# Reshaping an antibody against NEDD8

The target, ubiquitin-like protein NEDD8: MLIKVKTLTGKEIEIDIEPTDKVERIKERVEEKEGIPPQQQRLIYSGKQMNDEKTAVDYKIMGGSVLHLVLALRGGLRQ

The starting antibody Fv, with heavy (HC) and light (LC) chains each numbered sequentially: VH: QVQLVQSGAEVKKPGASVKVSCKAFGYTFTSSIIHWVRQAPGQGLEWVGWIVPKFDLTNYAQKFQGRVTMTRDTSISTAYMELSRLRSDDTAVYYCARFNELPISLGIWGQGTMVTVSS VL: DIQMTQSPSSVSASVGDRVTIACRASESIRKYLNWYQQRPGKAPQLLIYAASSLQSGVPSRFSGSGSGTDFTLTINSLQPEDFATYYCQQAFVDPLTFGGGTKLEIK

Co-folded model of the target and the binder:
Amino acid sequence: MLIKVKTLTGKEIEIDIEPTDKVERIKERVEEKEGIPPQQQRLIYSGKQMNDEKTAVDYKIMGGSVLHLVLALRGGLRQ
Amino acid sequence: QVQLVQSGAEVKKPGASVKVSCKAFGYTFTSSIIHWVRQAPGQGLEWVGWIVPKFDLTNYAQKFQGRVTMTRDTSISTAYMELSRLRSDDTAVYYCARFNELPISLGIWGQGTMVTVSS
Amino acid sequence: DIQMTQSPSSVSASVGDRVTIACRASESIRKYLNWYQQRPGKAPQLLIYAASSLQSGVPSRFSGSGSGTDFTLTINSLQPEDFATYYCQQAFVDPLTFGGGTKLEIK
């Protein structure tokens, strides 16, 4: 399914994912397109940071969904 | 002109709290991340944490976890850092800095806020 | 956490000299290494990003090199305004970590 990843500055990246893809796999797709290491990526959906070990279906992501990419360095974010 | 303007110097007693403000000018406040970095007198730079104003998301250095709170008011383009239970070794200049995505860096810094903790 | 080790902690030099400052990361940070200049009483300013790229407005006498764990900042033909403290900083992962600084003093 085709989804959009949008940066804070408004840049949009389209990626193709499977509903069973883990968030870490989604970050790998972003790296393939933009050259940004997954370790530097934070993905936000519905205002909350996504957990690397969960899947797109766990977040109810569908075709046309918009994820937000924050290039805040990976760290110990608390839920 | 892109700039960050911080609140003025503060003198506090041990056990008190301080709240430093950082007002953004010349860019869309919600389009970037604000980092906080401190520097004790004669010492190096120490990262405190960051806030994502758009989503009110924060990340704190482990050393400050439980004592620091970073907030923002998007209506006035202002970020805040509050540090509680102050000790004398919290005496430092506190900087806010805007995070650049490309290049990944702290490209714009506030002027700094001196916080002095003394009995 | 990635530890950043700078050397020397201070250096005394004359106008016109060439100075080299070293920075070592405790693990690979690829090229995600920044250098900042801090004049006394002022905020740090970005000097070099991505190990070797000069920030806009930075004089060409400044240069950076390295990748992985070992990095250098070189200042050719020191000027009076270059007497400051220099910090390296890894920009690869949180927490952002800075080197301990190198104070460049006039001889």

Every structure and every change in binding described here is a computed prediction, and none has been measured.

## 1. HC S31M and LC D94I

What happens when HC S31M in CDR-H1 is paired with LC D94I in CDR-L3? Predicted affinity falls, so the starting antibody remains the working design. HC S31 only grazes target L8 and T9, whereas LC D94 forms a salt bridge with target R42 and lies against L73 and R74. The variant cannot be placed reliably, but losing that charge pair is a plausible cost.

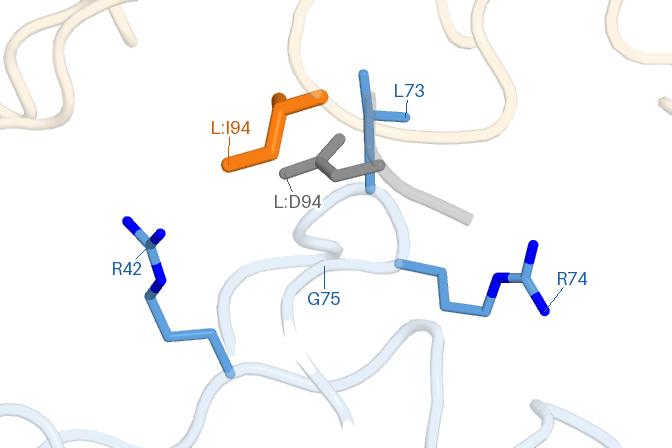
LC D94I near target R42, L73 and R74, with the old side chain gray, the new one orange and target residues blue. Each close-up shows one of several predicted models, with close polar atoms joined by dashes; the text follows the consensus of the predictions, so the two can differ.

## 2. HC L57K and HC I104W

How about HC L57K in CDR-H2 with HC I104W in CDR-H3? The pair is predicted to weaken binding and is dropped. HC L57 rests on target I44, while HC I104 just brushes target Q40 and L73. Without a trustworthy model of the new complex, both the charge beside a hydrophobic residue and the bulk of tryptophan remain suspects.

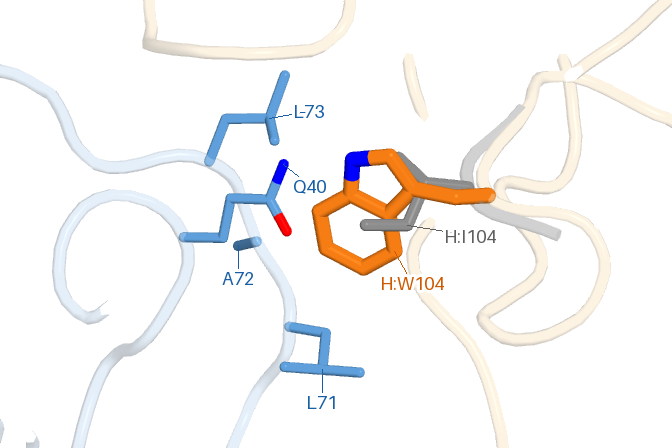
HC I104W overlaid on the earlier pose, beside target Q40, L71 and L73.

## 3. HC F55E

What does HC F55E do in CDR-H2? It is predicted to be deleterious, so phenylalanine stays. The ring covers target I44, H68 and V70, part of NEDD8's hydrophobic patch. Where glutamate would sit is uncertain, but a carboxylate probably matches this largely nonpolar surface poorly.

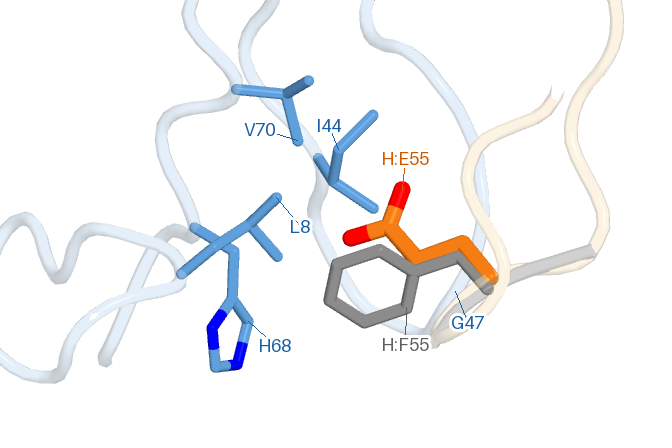
HC F55E superimposed on the earlier pose, with target I44, H68 and V70.

## 4. HC T58V

Does HC T58V, in the same loop, make a difference? It is predicted to be neutral and is not kept. Neither residue makes a lasting contact with NEDD8, which may be why trading a hydroxyl for a methyl matters little.

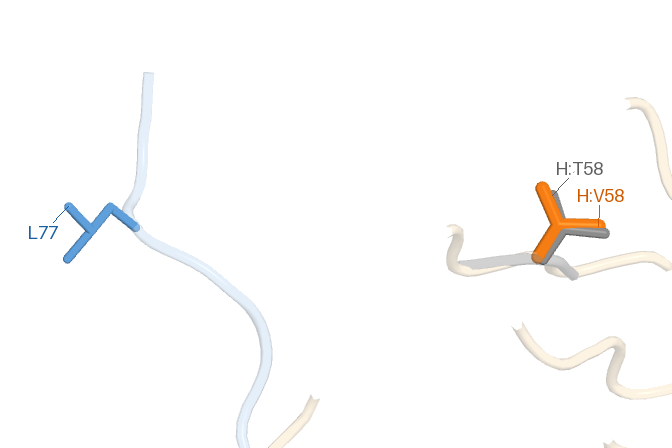
HC T58V, shown with target L77.

## 5. HC T30F and HC E101V

What follows from HC T30F in CDR-H1 plus HC E101V in CDR-H3? Together they are predicted to diminish binding, and neither is retained. HC T30 skims target L8, and HC E101 leans on target L71. Although both mutations offer hydrophobic groups near leucines, no dependable arrangement emerges, and the old contacts do not explain the loss.

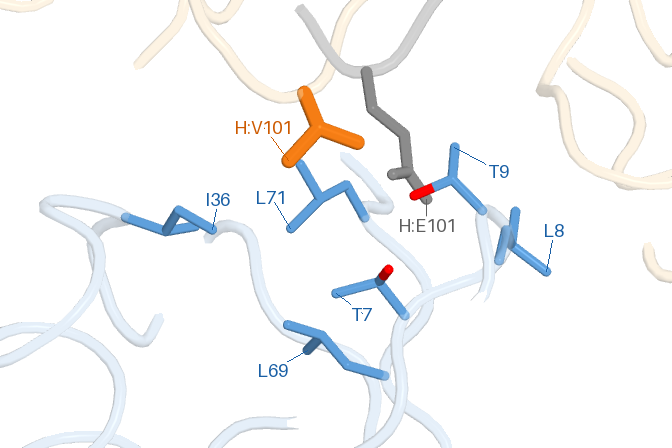
HC E101V among target T7, L8, T9 and L71.

## 6. HC L57N

And HC L57N on its own? Predicted affinity falls, and leucine stays. The new geometry is unresolved, but a polar amide is probably a poor substitute for leucine against target I44. A preference for nonpolar contact would also fit the lysine result in trial 2.

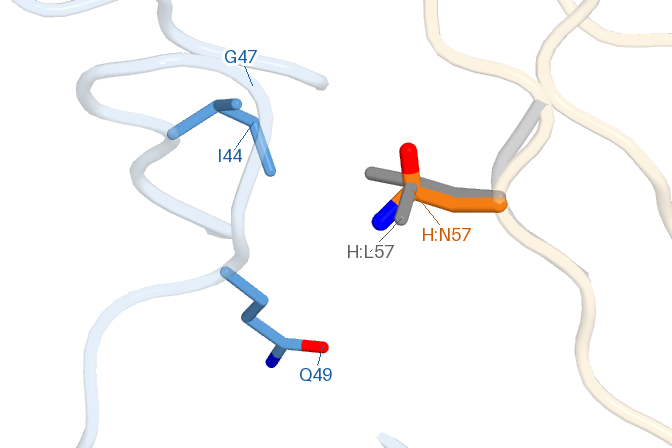
HC L57N placed on the earlier pose, near target I44, G47 and Q49.

## 7. HC E101R and LC V93P

Where do HC E101R and the CDR-L3 mutation LC V93P take us? They are predicted to weaken binding, leaving the working design unchanged. HC E101 lies against target L71, and LC V93 lightly touches target Q39, L73 and R74. Arginine reverses a charge and proline constrains the backbone. Either could be responsible, and there is no reliable structure to consult.

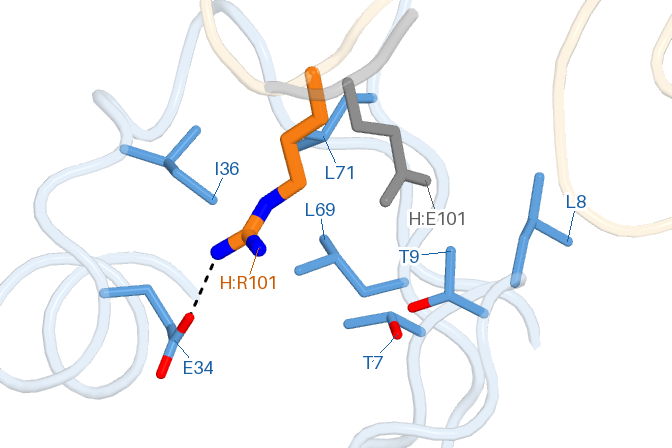
HC E101R, with target T7, T9, E34 and L71.

## 8. HC F99A and LC Y32F

What would you expect from HC F99A in CDR-H3 with LC Y32F in CDR-L1? Predicted affinity rises, and both enter the working design. Alanine gives up the contact HC F99 makes with target L71, while the LC ring, now without its hydroxyl, moves from target Q40 to P37.

The antibody also shifts on NEDD8. HC E101 gains a hydrogen bond to the backbone of target L8, and HC L102 settles against target I36 and L71. Removing bulk may let CDR-H3 seat better, though neither mutation can be credited alone.

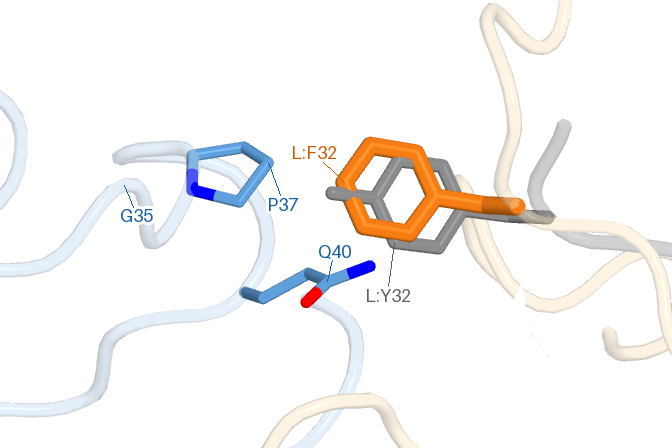
LC Y32F beside target G35, P37 and Q40.

## 9. HC L102F

How does CDR-H3 respond to HC L102F? The mutation is predicted to strengthen binding and is carried forward. Leucine contacts target K11, I36 and L71. Phenylalanine gives up K11, keeps the others and adds G35 and P37, suggesting that a broad, flat ring covers this surface better. Next door, HC E101 gains a hydrogen bond to the backbone of target T9.

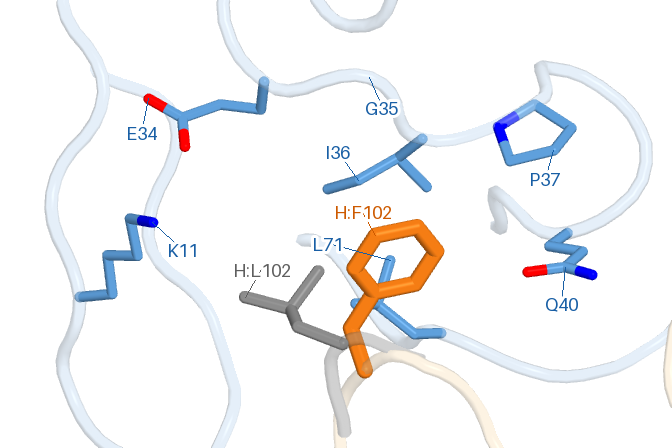
HC L102F amid target K11, G35, I36, P37 and L71.

## 10. HC F102H and LC L96R

Suppose HC F102H comes with LC L96R in CDR-L3: what then? Predicted affinity falls sharply, and both are discarded. Histidine holds none of phenylalanine's contacts steadily, while arginine still meets target L73 as leucine does. HC E101 loses its packing and backbone hydrogen bond with target T9, and LC F92 loses its backbone hydrogen bond to target Q40, though LC F32 now touches Q40.

The more polar ring probably loosens CDR-H3, but a charge beside target L73 may share the blame.

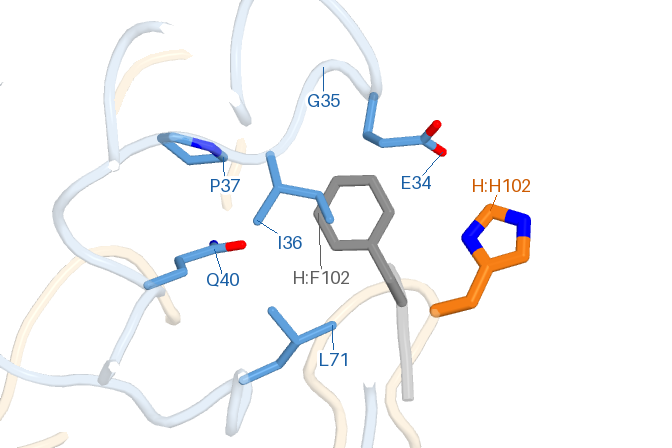
HC F102H, with target G35, I36, P37 and L71.

## 11. HC E101N

What is the effect of HC E101N alone? It is predicted to diminish binding, so glutamate remains. In the working design, HC E101 hydrogen-bonds to target T7 and T9 and to the backbone of L8 and T9. Asparagine keeps only the packing against target L71. Shorter and uncharged, it seems unable to replace a carboxylate that accepts hydrogen bonds from this loop.

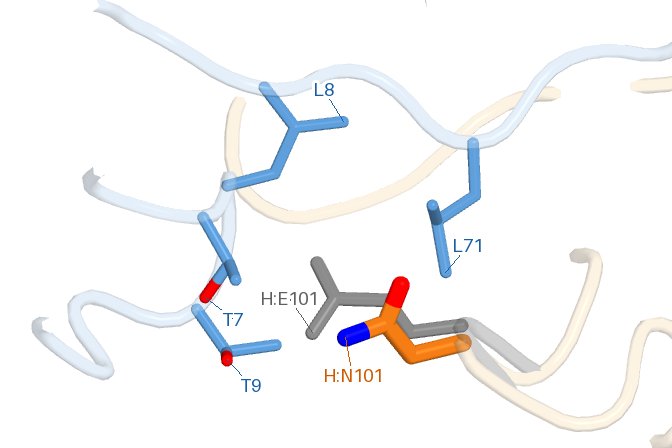
HC E101N facing target T7, L8, T9 and L71.

## 12. LC F92L and LC V93Y

What about the CDR-L3 neighbours LC F92L and LC V93Y? Predicted affinity is about the same, and neither is adopted. Leucine keeps the contact with target P37 and adds Q39, but the backbone hydrogen bond to target Q40 disappears, so gain and loss may cancel. Tyrosine, like valine, only skirts target Q39 and L73.

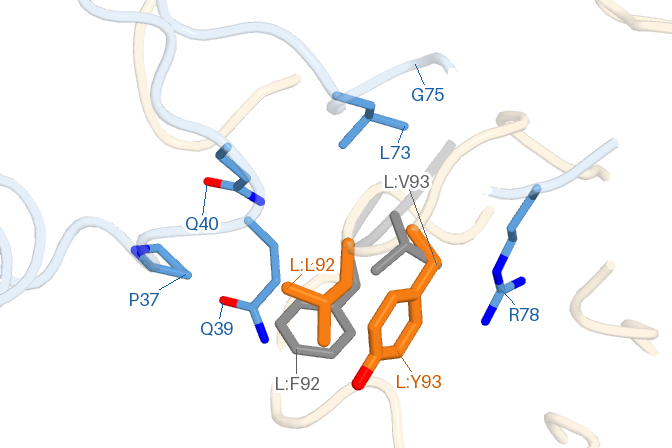
LC F92L and LC V93Y near target P37, Q39, Q40 and L73.

## 13. HC V52I

Does the extra carbon of HC V52I matter in CDR-H2? The mutation is predicted to be deleterious, and valine stays. Both side chains sit against target L8 and V70, so the contacts do not explain the difference. The space may simply be too snug for isoleucine.

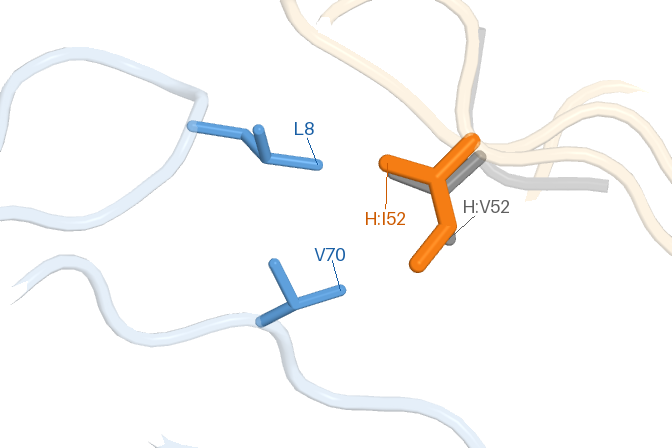
HC V52I beside target L8 and V70.

## 14. LC V93I

How does the same substitution fare as LC V93I? It is predicted to be neutral, and the working design stands. Isoleucine turns a glancing touch on target Q39 into real packing, but hydrocarbon against this polar residue apparently adds little.

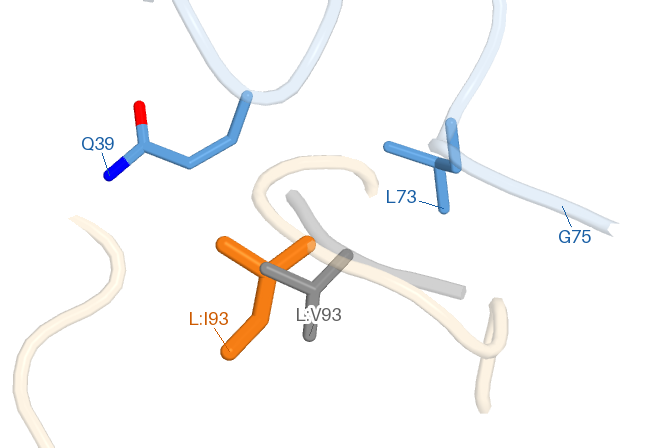
LC V93I, with target Q39, L73 and G75.

## 15. LC F92I and LC D94L

What comes of combining LC F92I and LC D94L? The pair is predicted to weaken binding and is set aside. Isoleucine loses the packing on target P37 and the backbone hydrogen bond to Q40, and HC I104 also parts from target Q40.

LC D94, by now without its salt bridge, lies along target L73, R74 and G75. Leucine preserves those contacts and adds backbone hydrogen bonds with target R74 and G76. This points toward LC F92I as the costlier mutation, although it is not tested alone.

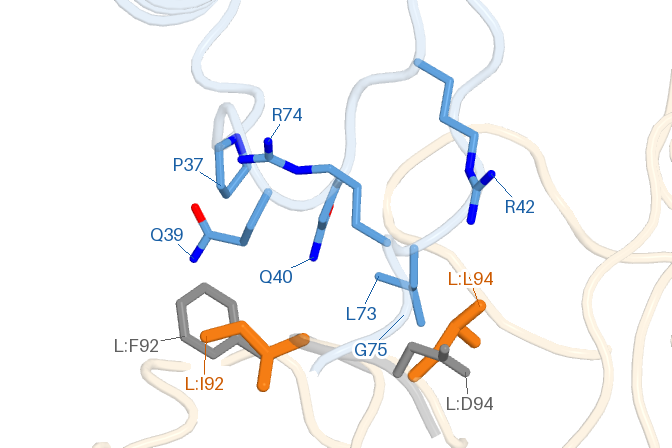
LC F92I and LC D94L alongside target P37, Q40, L73, R74 and G75.

## What NEDD8 asks of a binder

The best design comes from trial 9 and carries HC F99A, HC L102F and LC Y32F. Its predicted binding is far better than that of the starting antibody, with moderate confidence in the modelled interface.

Its sequence: VH: QVQLVQSGAEVKKPGASVKVSCKAFGYTFTSSIIHWVRQAPGQGLEWVGWIVPKFDLTNYAQKFQGRVTMTRDTSISTAYMELSRLRSDDTAVYYCARANEFPISLGIWGQGTMVTVSS VL: DIQMTQSPSSVSASVGDRVTIACRASESIRKFLNWYQQRPGKAPQLLIYAASSLQSGVPSRFSGSGSGTDFTLTINSLQPEDFATYYCQQAFVDPLTFGGGTKLEIK

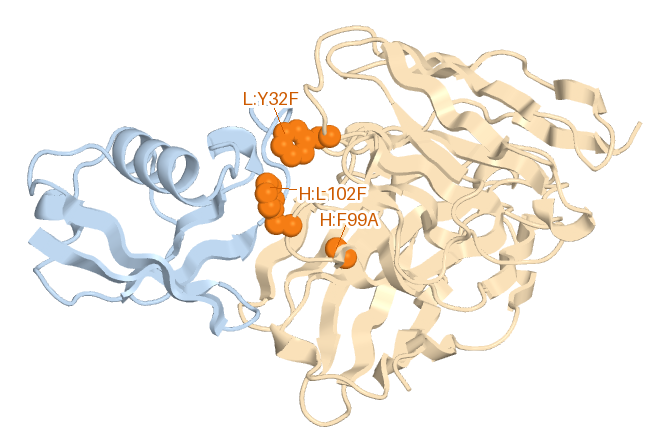
The final complex, with NEDD8 pale blue, the antibody pale orange and the mutated side chains as orange spheres.

The predictions favor nonpolar cover for target L8, I44 and V70: phenylalanine at HC 55, leucine at HC 57, and valine rather than isoleucine at HC 52. HC I33 and HC W50 also contact this face but are untested. In CDR-H3, they favor glutamate at HC 101 to hydrogen-bond with the target's T7–T9 loop, and a hydrophobic ring at HC 102 against target I36, P37 and L71. Alanine at HC 99 and phenylalanine at LC 32 are supported only as a pair.

HC 58 and LC 93 offer no predicted gain from the substitutions tried. Paired mutations suggest caution with isoleucine at LC 92 and a charge at LC 96. The clearest things to avoid are polar replacements on the hydrophobic patch and a shorter, neutral residue in place of HC E101.